The surface this nanobody covers on its target, an archaeal pyridoxamine 5'-phosphate oxidase family protein, is a patchwork of strands, loops and helices. It offers hydrophobic side chains, exposed backbone and several basic residues. All structures and binding changes described here come from computation, with nothing measured at the bench.

Target sequence: MVSVPAEIIELMNAKETTKILVTASSDGQPHAIVCGSIFATPDGKAGVAEILMKRAAKNLKDTGKAALSIAAGPKAYELILSNPSRADSGPMFDGMKAKLAEMNLPCFAVWSFDVVEVWNESAGPDAGKKIC

Starting nanobody: QVQLVESGGGLVQAGGSLRLSCAASGSVSSISIMGWYRQAPGKERELVAAISIREGDTYYADSVKGRFTISRDNAKNTVYLQMNSLKPEDTAVYYCAAVDLNLTPQYWGQGTQVTVSS

Backbone model:
Amino acid sequence: MVSVPAEIIELMNAKETTKILVTASSDGQPHAIVCGSIFATPDGKAGVAEILMKRAAKNLKDTGKAALSIAAGPKAYELILSNPSRADSGPMFDGMKAKLAEMNLPCFAVWSFDVVEVWNESAGPDAGKKIC
Amino acid sequence: QVQLVESGGGLVQAGGSLRLSCAASGSVSSISIMGWYRQAPGKERELVAAISIREGDTYYADSVKGRFTISRDNAKNTVYLQMNSLKPEDTAVYYCAAVDLNLTPQYWGQGTQVTVSS
């Protein structure tokens, strides 16, 4: 597990950032969803709220394969995720459920992930470089 | 911006059916989830049913499972709530709502009254 740089954490929290969760089925079929509930956890993991994401949740259970793609203007990053963990109770879940309840949305669980690699996908001289 | 217009409410006897429609216009390509909420007098607004626009995944509150069906027509940017076996307890103002891909603007219709008489 690596520490996600603070600039990237800020992009994860910004409303204008496009955030895509990518998962894979048992036979390797990629599945991508736009996922506005992405957040960084206090212990440095990535998190996402389970709202209406049945196929992504099934893929996480079946394979554990995940990546996060984020993009905002000229900035773009890929986070390679591992060790998905699903919680339907506890402080992280309670906090996300309360936040989604302000928008009148259900929250069935929170998935958390170790971040194991961060890649720069922004255009420019550092394109394609591993950040950590 | 997104505008939502509900229709199909009215007065119906218990056991009857209604079909609500919610037509979305404006920046509709940004919508990820649409749903129906209801608010009865003196009660908090509650989520009744929701659908993910791209995947077609659905959610229903326990109180309406088996009786209500949410569906979509993406060509018309419209979602429907088919309400069968209506009960007096289903009496409420029904609101259509939509959230965008980032879950951070939320759009609401003006509401349509559904009244179920015994």

Numbering runs sequentially along each chain, without an antibody scheme. At the outset, binder CDR1 and CDR2 gather around target L52, CDR3 lies along target V34, G36 and S37, and the framework meets target N104 and P106. Each variant is built on the working design, the best one so far, and all substitutions are in the binder.

## Variant 1: L101R

If L101R is tested, it should come out ahead of the working design. Like the leucine, the CDR3 arginine packs against target V34 and keeps a backbone-to-backbone hydrogen bond with target G36. The visible gain lies nearby, where binder L103 now reaches target L105, so the benefit may be indirect. L101R is carried forward.

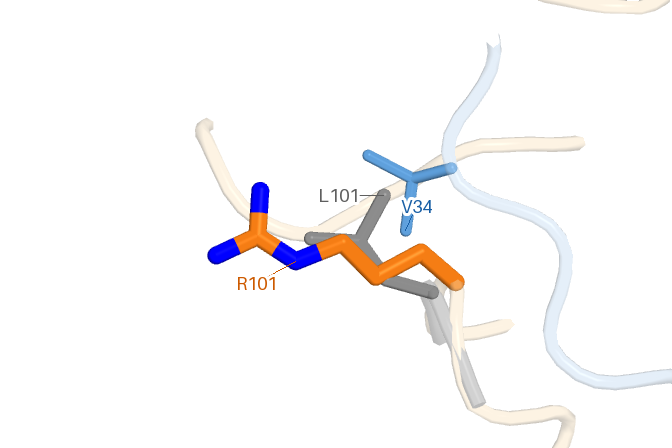
L101R beside target V34, with the old side chain gray, the new one orange and target residues blue. Here and below, any dashes link polar atoms that lie close in one sampled model; the text counts only contacts that most of the models share.

## Variant 2: E55R/T58S

For E55R/T58S, predicted binding is far weaker than that of the working design, and no reliable placement emerges. In CDR2, E55 forms a salt bridge with target R55, while T58 only grazes target L52 and K54. An arginine here would set like charges together, a plausible cause, though the substitutions are not tested separately.

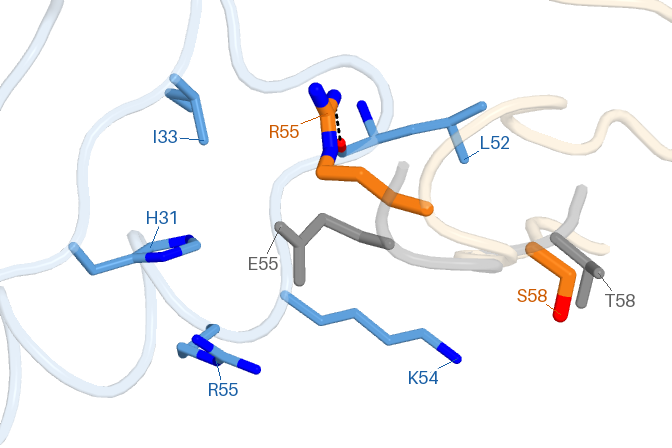
E55R/T58S with target H31, I33, L52, K54 and R55.

## Variant 3: I51M/E55N/T104N

Modeling suggests that, with I51M/E55N/T104N, the binder loses much of its affinity. Binder I51 in CDR2 hardly meets target L52, and T104 in CDR3 only brushes target K15 and M103. The shorter, neutral asparagine at 55 cannot keep the salt bridge to target R55, but with no trustworthy pose, any of the three could be responsible.

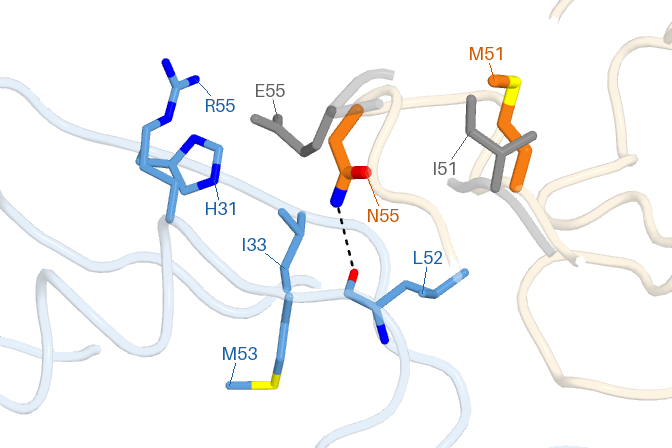
E55N and I51M with target H31, I33, L52, M53 and R55.

## Variant 4: Q106E

Against the working design, Q106E is predicted to make a poorer binder, one the model cannot place with confidence. Q106 in CDR3 hydrogen bonds to the backbone of target M103. Glutamate has nearly the same shape but cannot donate a hydrogen bond from its side chain, which suggests that the amide NH₂ matters here.

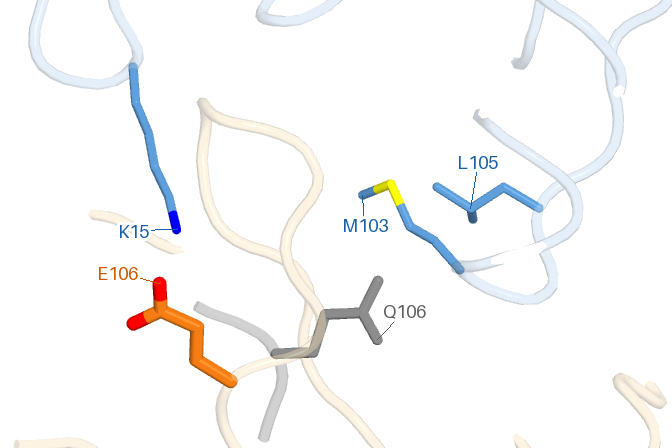
Q106E with target K15, M103 and L105.

## Variant 5: Y59F/L103V

Y59F/L103V should come out behind the working design, and its pose is uncertain. Y59 in CDR2 rests on target F108, and L103 in CDR3 fits among target G36, S37, I51 and L105. Phenylalanine keeps the ring, whereas valine shortens a well-surrounded side chain. Lost reach at 103 is thus a reasonable guess, though the missing hydroxyl could also count.

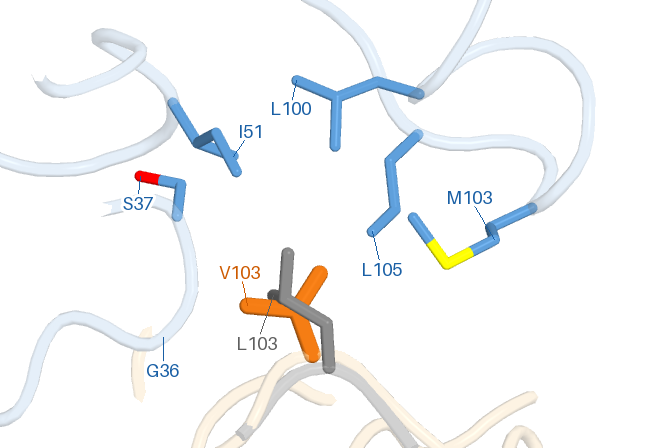
L103V with target G36, S37, I51, L100, M103 and L105.

## Variant 6: S30I

The S30I variant is computed to bind more weakly than the working design. Neither serine nor isoleucine at this CDR1 position makes a lasting contact with the target, so the contacts do not explain the loss. The working design keeps its serine.

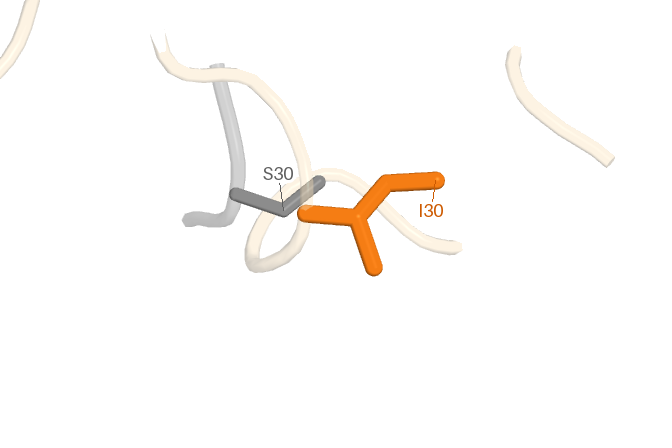
S30I, with no target residue near enough to be drawn.

## Variant 7: I33V/E55G/N102H

Modeling suggests that I33V/E55G/N102H costs the binder a great deal of affinity, leaving no dependable pose. Binder I33 in CDR1 packs against target L52, E55 pairs with target R55, and N102 in CDR3 skims target K15, T17 and G36. The variant trims a hydrophobic contact, deletes a salt bridge and adds a ring at once, so the causes cannot be separated.

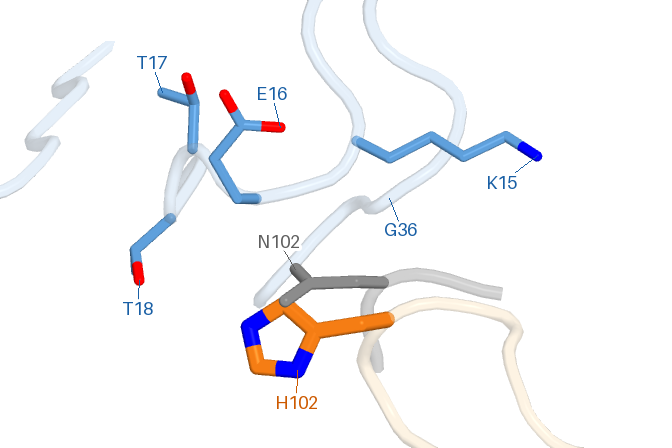
N102H with target K15, E16, T17, T18 and G36.

## Variant 8: A50I/N102Q

Against the working design, A50I/N102Q is predicted to make a much better binder. In CDR2, A50 scarcely reaches target L52, whereas isoleucine packs against both L52 and P106 of the target. In CDR3, glutamine, one methylene longer than asparagine, turns a glancing contact into a hydrogen bond with the target T17 backbone.

Both substitutions appear to close gaps, and together they outweigh the lost contact between binder L103 and target L105. Their separate shares are unknown, and both are carried forward.

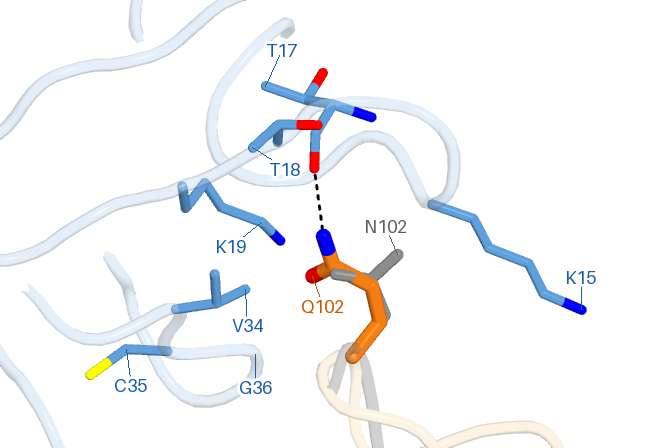
N102Q with target K15, T17, T18, K19, V34, C35 and G36.

## Variant 9: S52A

If S52A is tested, it should come out about level with the working design. Serine and alanine at this CDR2 position both sit against target L52, so the hydroxyl seems dispensable. With no clear gain, the serine stays.

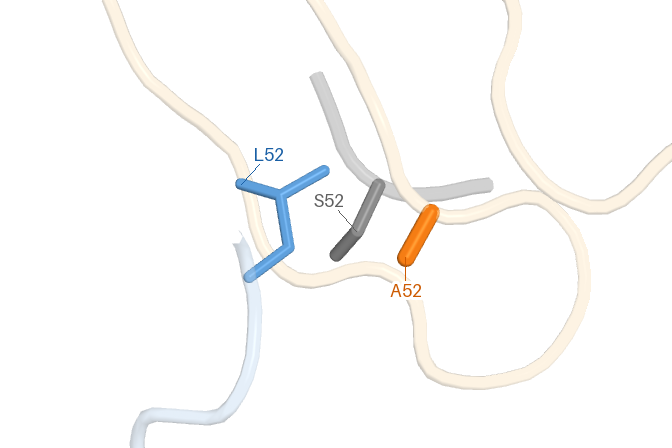
S52A beside target L52.

## Variant 10: S52Y/Y59L

Predicted binding of S52Y/Y59L is far weaker than that of the working design, with no convincing pose. Tyrosine may be too bulky where a small residue lies against target L52. Leucine at 59 also removes the ring that packs against target P106 and F108. Either substitution, or both, could explain the drop.

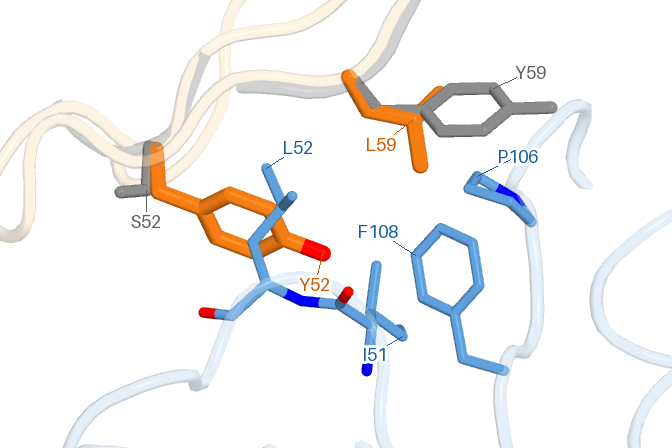
S52Y/Y59L laid onto the earlier design's pose, with target I51, L52, P106 and F108.

## Variant 11: Q102P

Modeling suggests that the binder loses affinity sharply with Q102P. Proline gives up the hydrogen bond to target T17 and packs against target I51 instead. Binder R101 loses its backbone bond with target G36, and binder V99 and L103 lose their packing on target L105 and G36, respectively.

New contacts, from binder R101 to target K15 and G36 and from binder E55 to target H31, do not compensate. Proline's constrained backbone probably pulls CDR3 out of register.

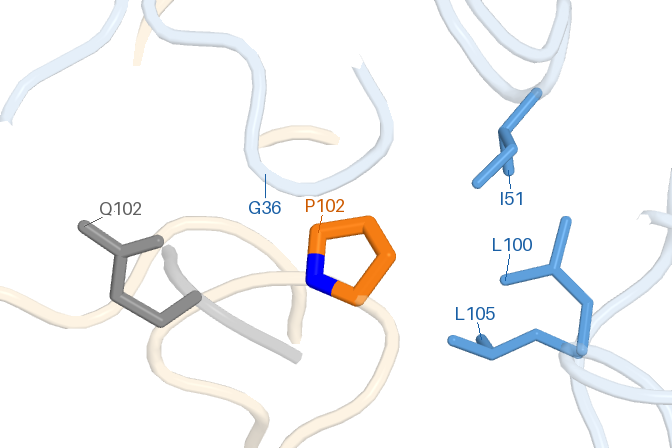
Q102P, with the old binder laid onto the new pose, and target G36, I51, L100 and L105.

## Variant 12: E55Q

Against the working design, E55Q is predicted to leave binding essentially unchanged. In the current model, E55 shows no salt bridge and only grazes target H31 and I33, while glutamine packs against target I33. The negative charge therefore seems optional in this setting, a caution against blaming the earlier losses on the salt bridge alone. Glutamate is kept.

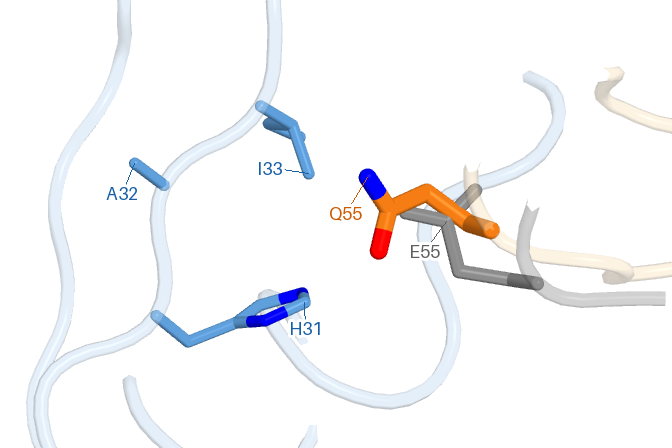
E55Q with target H31, A32 and I33.

## Variant 13: R54Q/Y59H/R101E

R54Q/Y59H/R101E should come out ahead of the working design. In CDR2, R54 has no persistent contact, and glutamine lightly touches target I33 and V34. H59 keeps a ring on target F108 but gives up target P106. E101 preserves the packing on target V34 and the backbone bond with target G36, despite reversing the charge.

Hydrogen bonds also appear from binder E55, T104 and Q106 to target H31, K15 and N104, respectively. Shedding positive charge may suit a surface bearing lysines and arginine, although arginine at 101 improves on leucine earlier, and no single substitution can take the credit. All three are carried forward.

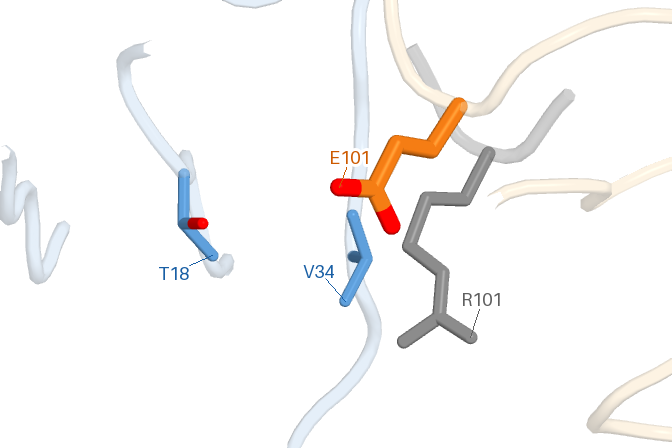
R101E with target T18 and V34.

## Variant 14: P105D

The P105D variant is computed to bind more strongly than the working design. The CDR3 proline just brushes target K15, and aspartate is similarly marginal against target K15 and M103. Binder T104 even loses its backbone hydrogen bond to target K15 and its packing on target M103, so the contacts do not account for the gain. Attraction to the lysine or a freer backbone may help, but no salt bridge is seen. P105D is carried forward.

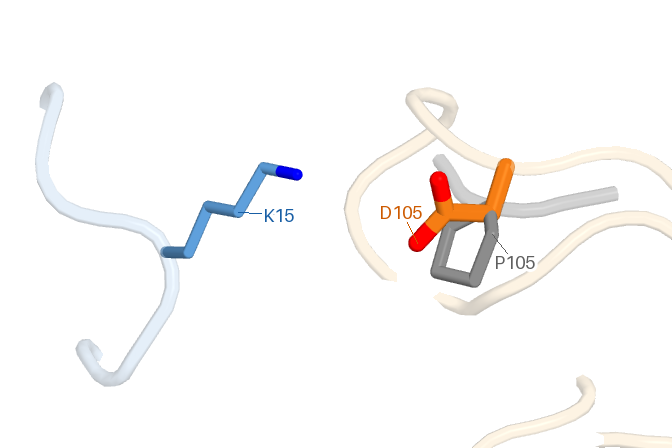
P105D beside target K15.

## Variant 15: D57V

Modeling suggests that the binder loses affinity with D57V. In CDR2, aspartate packs against target L52 and K54 and hydrogen bonds to the K54 backbone. Valine keeps the packing but cannot make that bond, and binder E55 also slips off target I33. The position appears to need a polar acceptor, so aspartate stays.

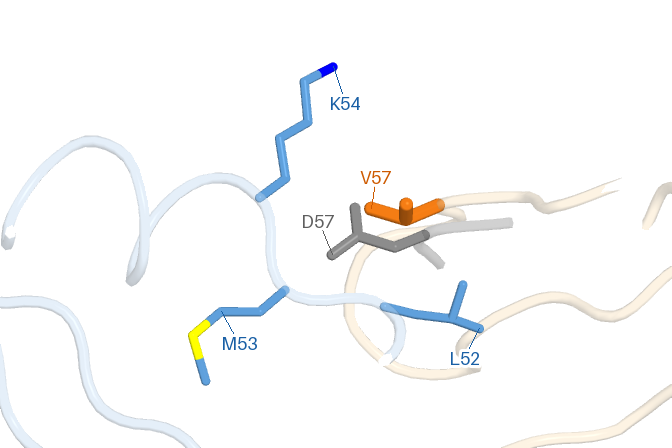
D57V with target L52, M53 and K54.

## What the target asks of a binder

The best design is variant 14, which carries A50I/R54Q/Y59H/L101E/N102Q/P105D relative to the start. It is predicted to bind far better than the starting nanobody, with a confidently modeled interface.

Final nanobody: QVQLVESGGGLVQAGGSLRLSCAASGSVSSISIMGWYRQAPGKERELVAIISIQEGDTHYADSVKGRFTISRDNAKNTVYLQMNSLKPEDTAVYYCAAVDEQLTDQYWGQGTQVTVSS

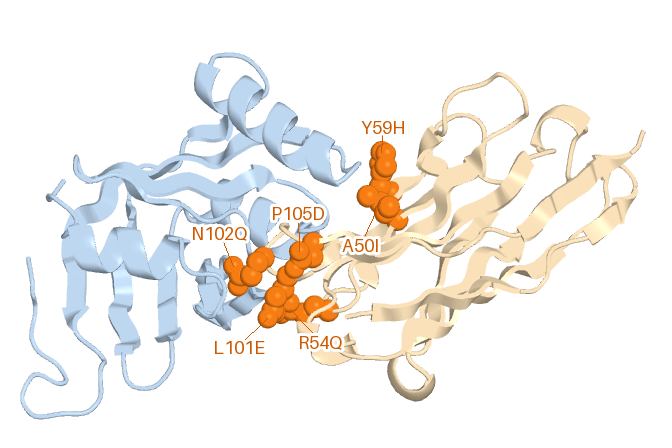
The final complex, with the target pale blue, the binder pale orange and side chains that differ from the start as orange spheres.

The predictions favor hydrophobic cover over target L52, L105 and P106, supplied by binder I33, L47, I50 and V99. Next to these, they favor a small residue at binder position 52 and a ring at 59 against target F108. Binder L103 rests on target G36 and S37, while framework Y37 and W108 meet target N104.

Around that core, the models favor polar side chains that reach the target's backbone: binder Q54 to V34, D57 to K54 and Q102 to T17. Binder Q106, beside target M103 and N104, does better as an amide than as an acid. Position 55 accepts glutamate or glutamine, with glutamate bridging to target R55 in the final model. Position 101 tolerates either charge, keeping its backbone bond to target G36 with both, and 105 prefers aspartate to proline.

The substitutions most clearly disfavored are proline at binder position 102, valine at 57, glutamate at 106 and, for no visible reason, isoleucine at 30. Bulk at 52, arginine or a short side chain at 55, and a smaller residue at 33 or 103 are also best avoided, although those warnings rest only on combined substitutions.